Substitutions in a minibinder against a SURP motif domain

A phenylalanine on one of the target's helices stands at the middle of the binding site, with hydrophobic neighbours nearby and charged side chains around them. The target is a SURP motif domain-containing protein from Bilateria, and the binder is a helical miniprotein of 63 residues. Nothing here is measured: the structures and outcomes are all computed.

Target sequence: MPSIDVIQTPIEDGKLTTEEVPTTKPSIGIIYPPPEVRNIVDKTASFVARNGPEFENRIRQNEVNNPKFNFLQPTDAYHGYYQHKVEEFKQGRGTL

Starting binder: SKEEIIRRILEVVEERGGKDAAADALTLKISAENGGDIEKALRRLAKSGDPELARLARAILAS

Here is the predicted structure of the unmutated complex.
Amino acid sequence: MPSIDVIQTPIEDGKLTTEEVPTTKPSIGIIYPPPEVRNIVDKTASFVARNGPEFENRIRQNEVNNPKFNFLQPTDAYHGYYQHKVEEFKQGRGTL
Amino acid sequence: SKEEIIRRILEVVEERGGKDAAADALTLKISAENGGDIEKALRRLAKSGDPELARLARAILAS
Repeated sequence: MPSIDVIQTPIEDGKLTTEEVPTTKPSIGIIYPPPEVRNIVDKTASFVARNGPEFENRIRQNEVNNPKFNFLQPTDAYHGYYQHKVEEFKQGRGTL
Repeated sequence: SKEEIIRRILEVVEERGGKDAAADALTLKISAENGGDIEKALRRLAKSGDPELARLARAILAS
């Protein structure tokens, strides 16, 4: 009988956001990097926040072929996280 | 040690470094702390106009 397979496959999408009304989530589209990448990003963001966009451009140019600094490129998956951290440090709320 | 020399580079840059030297010193610190290649940043610092930054960078390159 086909009815035996009526067990719905729940939406098992790997996100597993089981709670439907959690606390307000933070920014949309920010991909949280692993700790190794995060360490590099946070330190760079702190420096850029303190010293301005001309330093950001200099580092981006100097390290264009360095994968550890790919987050400075707008196309990188962690660029949004980086920009968020720069803004946090500008407001004095970042931590290293 | 390399760590002490890098610390001194950062102190000199903070005291009197130009914008280019500050970016190179940051890159050097971050790369050293994260197992990255430090040679390019050191070579740029060695070519800076500051004799102490150049001496310090060359000391690491020679080690």

That phenylalanine is target Phe47. The binder lays its second helix across it, from Lys19, beside target Glu54 and Phe55, to Asn34, beside target Asn39 and Ile40. From the third helix, binder Arg44 reaches target Asn62 and Glu63. Each round makes substitutions in the parent sequence, meaning the best binder so far, and is judged against it. Substituted positions lie in the binder's second helix unless noted.

Round 1. p.Lys19Tyr replaces a lysine that rests against target Glu54 and Phe55 and forms a salt bridge with Glu54. On a quick pass, it seems to hurt predicted binding badly. The variant has no reliable placement on the target and is dropped. Tyrosine cannot keep the salt bridge, which this parent may depend on.

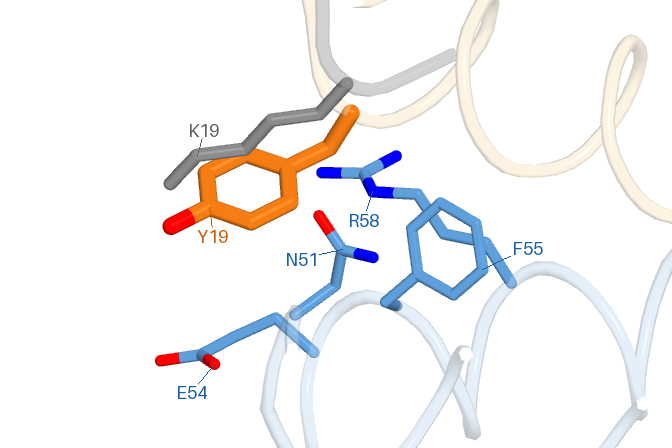
p.Lys19Tyr near target Glu54, Phe55 and Arg58, with the old side chain in gray, the new one in orange and target residues in blue. In every panel, a dashed line is a polar contact in that particular model; only those that persist from model to model count as bonds in the text.

Round 2. p.Ala23Ser adds a hydroxyl to an alanine lying against target Arg58. After it, the binder is expected to gain affinity, and the variant becomes the parent sequence. Serine keeps the Arg58 contact, and binder Asn34 picks up a backbone hydrogen bond with target Lys68. A small polar group may suit the arginine, though the local contacts do not explain the gain.

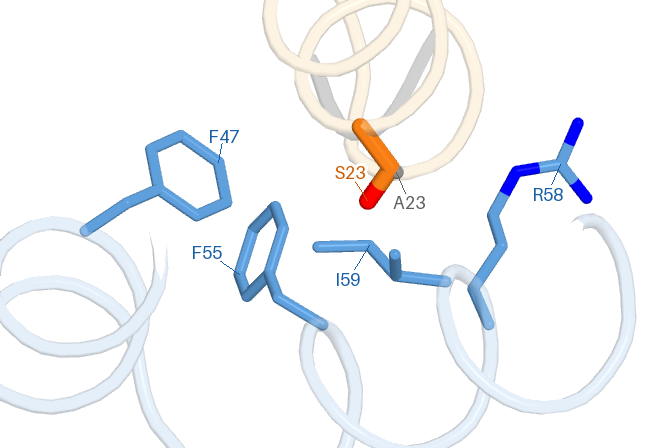
p.Ala23Ser among target Phe47, Phe55, Arg58 and Ile59.

Round 3. p.Leu26Asn changes a leucine that sits on target Phe47. It leaves the modelled hold on the target looser, and the parent stays. Asparagine still meets Phe47, but the binder loses Asp24's salt bridge to target Arg58 and Asn34's bond to target Lys68. A polar amide is probably a poor partner for this hydrophobic surface.

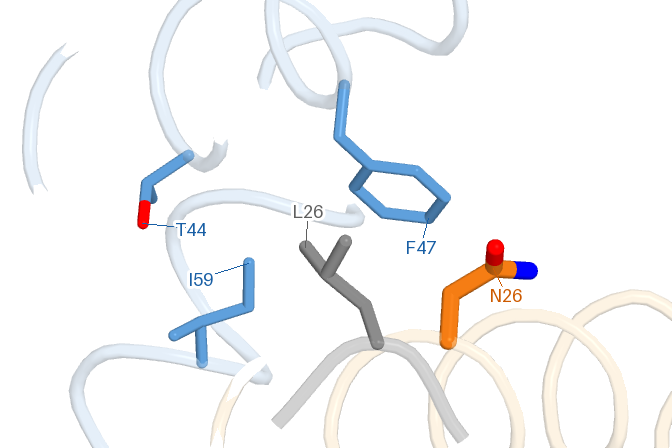
p.Leu26Asn beside target Thr44, Phe47 and Ile59.

Round 4. p.Ser23Gly/p.Thr27Phe alters the serine against target Arg58 and a threonine touching target Ile59, Glu63 and Phe69. With both in the binder, predicted affinity falls steeply, so neither is kept. No dependable complex emerges. Glycine may destabilize the helix, or phenylalanine may crowd the threonine's place; the pair cannot tell these apart.

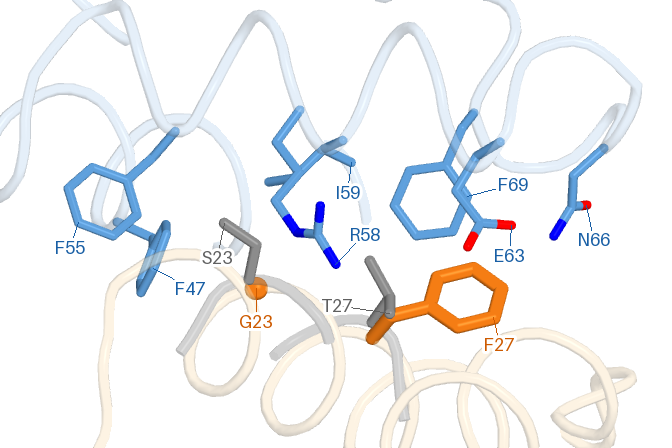
p.Ser23Gly/p.Thr27Phe laid onto the parent's pose, near target Arg58, Ile59, Glu63 and Phe69.

Round 5. p.Asn34Gln/p.Gly35Arg changes an asparagine that contacts target Ile40 and has a backbone hydrogen bond with Lys68, plus the following loop glycine, which only grazes that lysine. The pair is likely a major setback and is discarded. The binder's position becomes uncertain. Arginine could repel target Lys68 or strain a turn that needs glycine, but the longer glutamine could also be responsible.

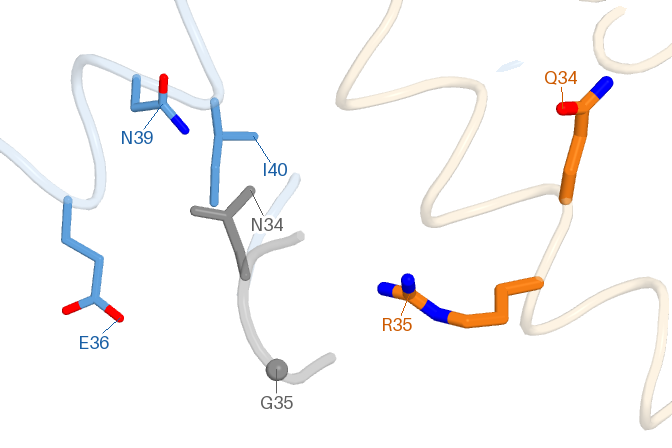
p.Asn34Gln/p.Gly35Arg laid onto the parent's pose, near target Glu36, Asn39 and Ile40.

Round 6. p.Lys19Ala trims the lysine that pairs with target Glu54 and leans on Phe55. It greatly weakens predicted binding and is not carried forward. No trustworthy pose is found. Since a small side chain fares like tyrosine, losing the lysine's contacts looks a better explanation than crowding.

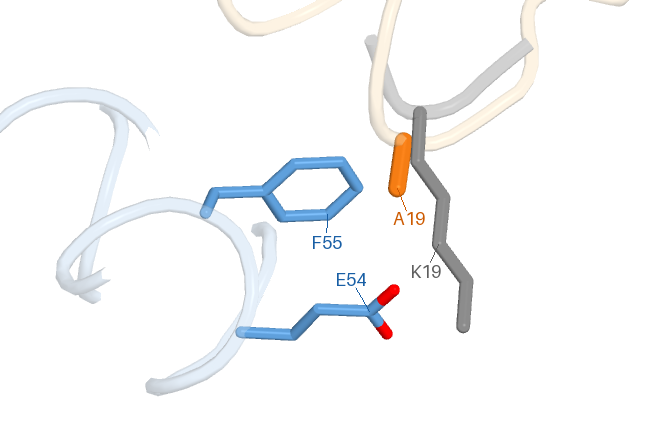
p.Lys19Ala beside target Glu54 and Phe55.

Round 7. p.Lys19His puts an imidazole in place of the same lysine next to target Glu54 and Phe55. At first look, it seems very damaging to predicted binding, and the parent is unchanged. The docking is again unresolved. Histidine is shorter and mostly neutral, so it probably cannot stand in for the salt bridge.

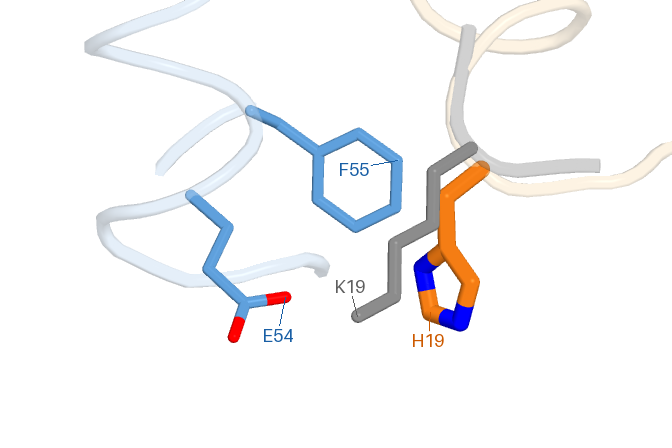
p.Lys19His beside target Glu54 and Phe55.

Round 8. p.Ala22Leu enlarges an alanine that touches target Phe47. After it, the binder is expected to lose much of its affinity, and the substitution is set aside. There is no credible pose from which to read a cause. This parent's interface may simply be too fragile to adjust around a larger side chain.

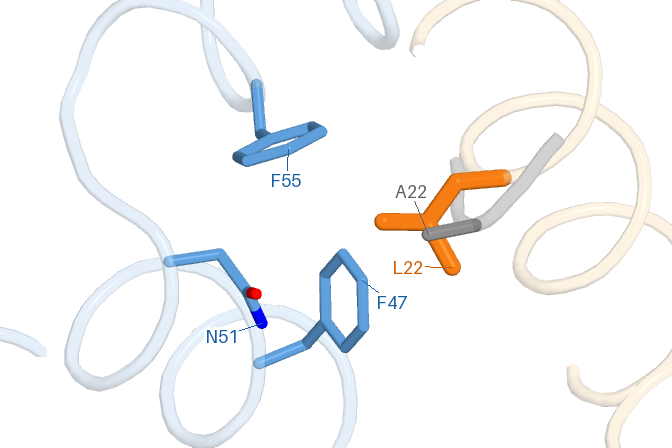
p.Ala22Leu near target Phe47, Asn51 and Phe55.

Round 9. p.Lys19Ala/p.Leu26Phe replaces both the lysine on target Glu54 and Phe55 and the leucine on target Phe47. It leaves the modelled hold far tighter and becomes the parent sequence. Ala19 keeps only the Phe55 contact, while Phe26 spreads across target Lys43, Thr44, Phe47 and Ile59. Binder Arg44 also no longer sits near the like charge of target Arg58. This variant differs from that of round 6 only at position 26, so the phenylalanine accounts for the recovery. Its broad ring probably anchors the helix well enough to make the salt bridge dispensable.

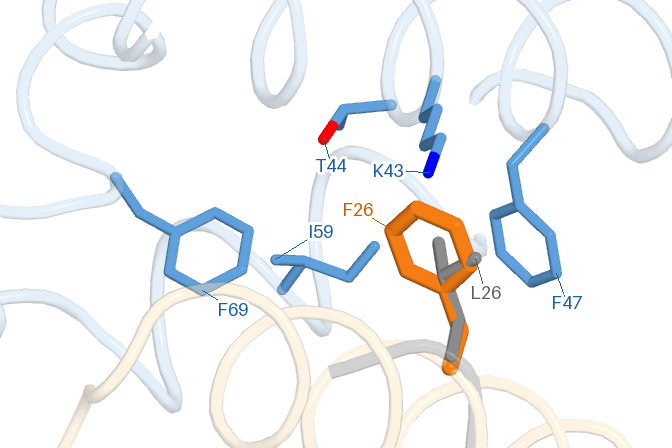
p.Leu26Phe among target Lys43, Thr44, Phe47, Ile59 and Phe69.

Round 10. p.Phe26Lys exchanges the ring lying on target Lys43, Thr44, Phe47 and Ile59 for a charged chain. With lysine there, computed affinity drops sharply, and Phe26 is retained. The binder finds no settled position. The likely cost is lost aromatic packing, along with a positive charge in a hydrophobic patch beside target Lys43.

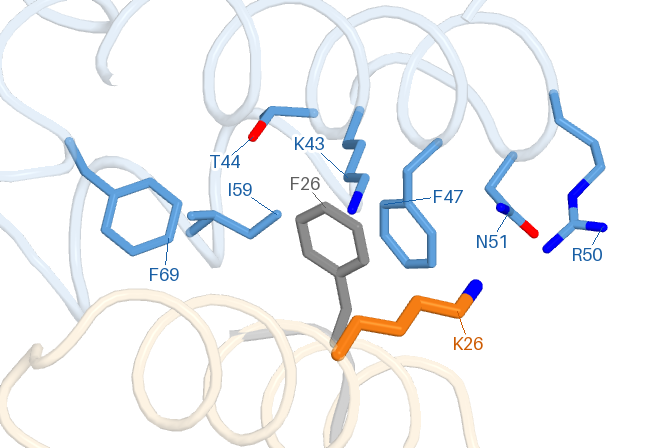
p.Phe26Lys laid onto the parent's pose, near target Lys43, Thr44, Phe47 and Ile59.

Round 11. p.Ser23Asp places an acid where serine meets target Arg58. It is likely a severe setback, and serine stays. The complex cannot be modelled with confidence. Pairing with the arginine looks plausible, but the position also faces target Phe47, Phe55 and Ile59, where burying a carboxylate may cost more than it returns.

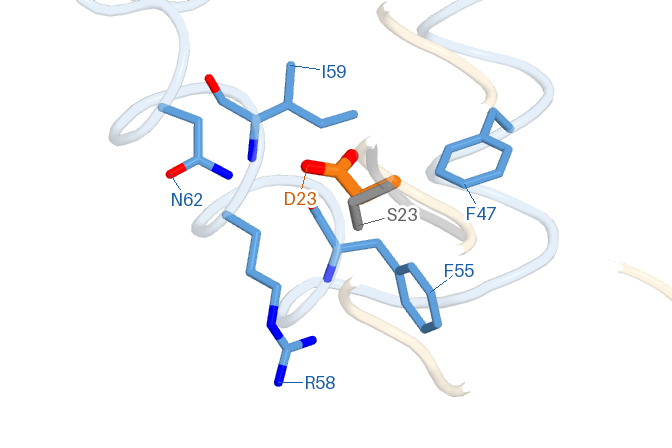
p.Ser23Asp laid onto the parent's pose, near target Phe47, Phe55, Arg58 and Ile59.

Round 12. p.Glu14Arg/p.Ile30Val changes a first-helix glutamate with no consistent target contact and an isoleucine touching target Ile40, Lys43 and Phe69. The pair strengthens predicted binding, and both are carried forward. Arg14 also makes no lasting contact, and Val30 keeps Ile40 and Lys43 but not Phe69. Binder Asn34 gains a hydrogen bond to target Asn39, and binder Ala19 takes over from Asp20 in packing against target Arg58. The smaller valine may let the helix reseat, but neither substitution can be credited alone.

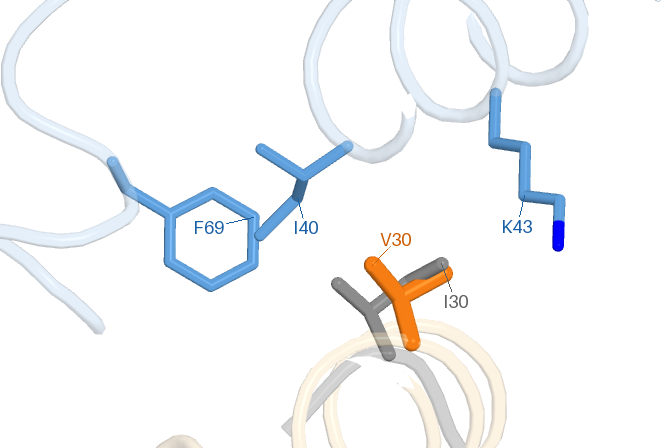
p.Ile30Val beside target Ile40, Lys43 and Phe69.

Round 13. p.Ser23Phe brings a large ring to the serine's place against target Arg58. On a quick pass, it seems to hurt modelled binding heavily, and it is dropped. No convincing arrangement appears. With alanine and serine both accommodated here, the gap between binder and target is probably too narrow for a ring.

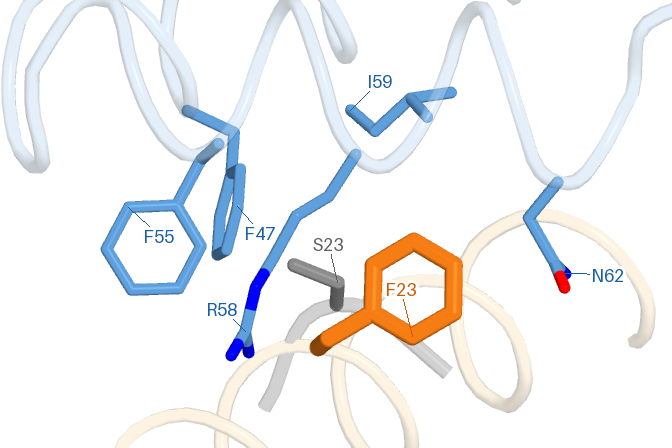
p.Ser23Phe near target Phe47, Phe55, Arg58 and Ile59.

Round 14. p.Thr27Ile replaces a threonine now touching target Glu63 and Phe69. After it, the binder is predicted to gain affinity, giving a new parent sequence. Isoleucine keeps both contacts and reaches target Ile59, while binder Asn34 settles against target Asn39. It retains threonine's branched shape but trades the hydroxyl for hydrocarbon, which probably suits the surface between target Ile59 and Phe69.

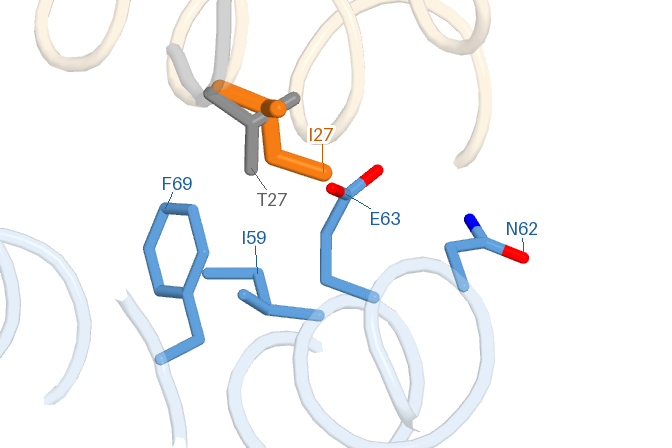
p.Thr27Ile among target Ile59, Asn62, Glu63 and Phe69.

Round 15. p.Ala22Leu/p.Glu39Arg changes an alanine that now just brushes target Phe47 and Phe55, and a third-helix glutamate without regular target contact. It leaves the computed hold about as it was, so the parent stands. Leu22 lies against both rings, binder Ser23 reaches target Phe55, and binder Arg39 stays unengaged. The added contacts bring no evident gain. Leucine is tolerated, unlike in round 8, perhaps because the interface is now better anchored, though a role for Arg39 is not excluded.

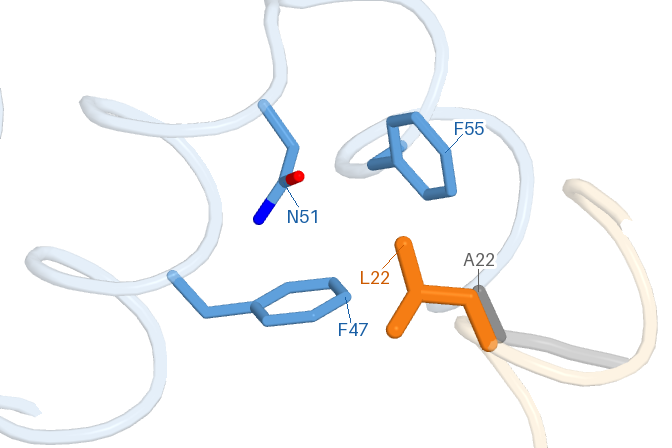
p.Ala22Leu near target Phe47, Asn51 and Phe55.

Round 16. p.Asp24Asn neutralizes an aspartate in glancing contact with target Asn62. With it in the binder, predicted affinity roughly holds, and it is not adopted. Asn24 forms a hydrogen bond to Asn62, while binder Asn34 loses its packing against target Asn39. A bond at the rim competes with water and may be worth little.

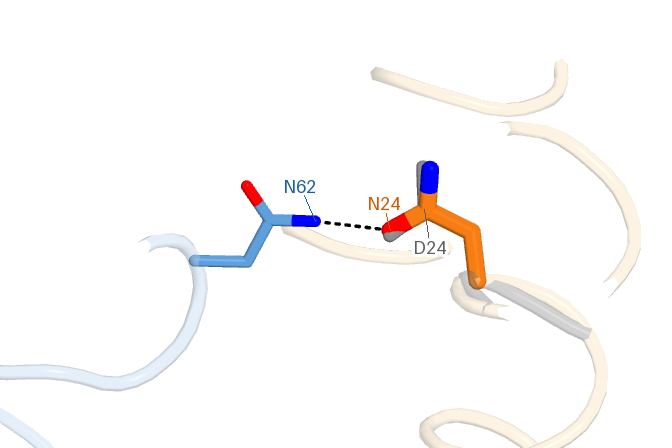
p.Asp24Asn beside target Asn62.

Round 17. p.Phe26Met/p.Glu33Arg replaces the ring on target Lys43, Thr44, Phe47 and Ile59 and the glutamate that forms a salt bridge with Lys43. The pair is likely a large step backward and is rejected. Its binding mode is undetermined. Methionine lacks the flat aromatic face, and arginine turns an attraction into a probable repulsion; either or both could be the cause.

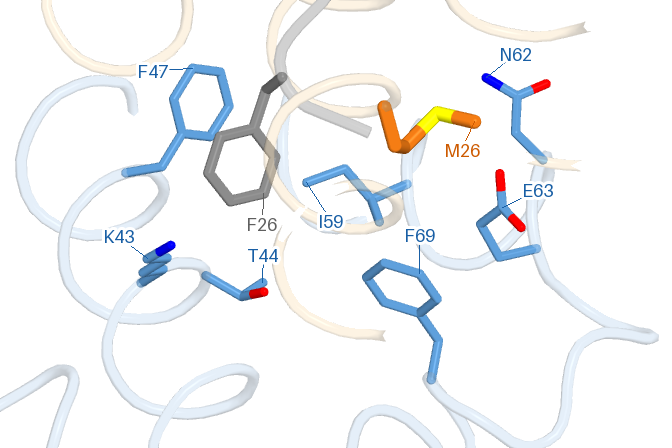
p.Phe26Met laid among target Lys43, Thr44, Phe47 and Ile59.

Round 18. p.Ala22Trp/p.Asp24Ser changes the alanine skimming target Phe47 and Phe55 and the aspartate just reaching target Asn62. It weakens predicted binding drastically, and the parent remains. No well-defined complex results. Tryptophan may exceed the room that leucine can use, but the serine's share is unknown.

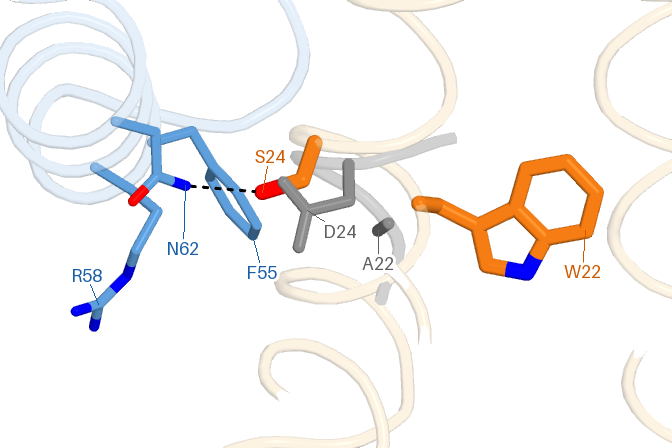
p.Ala22Trp/p.Asp24Ser near target Phe55, Arg58 and Asn62.

The best design overall comes from round 14 and carries p.Glu14Arg/p.Lys19Ala/p.Ala23Ser/p.Leu26Phe/p.Thr27Ile/p.Ile30Val. It is predicted to bind far better than the starting binder, with a confidently modelled interface.

Final binder: SKEEIIRRILEVVRERGGADAASDAFILKVSAENGGDIEKALRRLAKSGDPELARLARAILAS

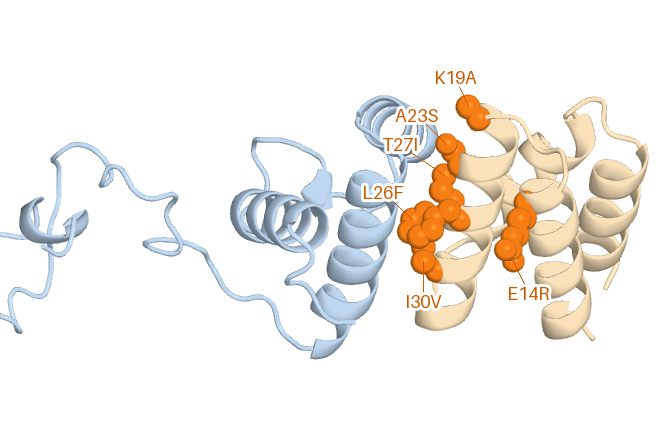
The whole final complex, with the target in pale blue, the binder in pale orange and side chains that differ from the start as orange spheres.

For this target, the predictions favor a helix built around an aromatic side chain at binder position 26, covering target Phe47 and reaching Lys43, Thr44 and Ile59. Branched hydrophobic residues extend that patch: binder Ile27 lies on target Ile59, Glu63 and Phe69, and binder Val30 on target Ile40, Lys43 and, in the final model, Phe69. Binder position 23, against target Arg58, favors something small and uncharged, with serine the best tried.

Polar contacts surround this core. Binder Asp20 pairs with target Arg58, binder Glu33 with target Lys43, and binder Arg44 with target Glu63, while binder Asn34 hydrogen-bonds to target Asn39 and Lys68. None of these is tested alone. Binder position 19 appears to need lysine while position 26 is leucine, but accepts alanine once the phenylalanine is present.

The predictions argue against polar or charged residues at binder position 26, and against an acid or a large ring at 23. Phenylalanine at 27, tryptophan at 22, arginine at 33 and changes at 34 and 35 warrant caution, though each fares poorly only as part of a pair. Extra contacts from leucine at 22 or asparagine at 24 bring no clear predicted benefit.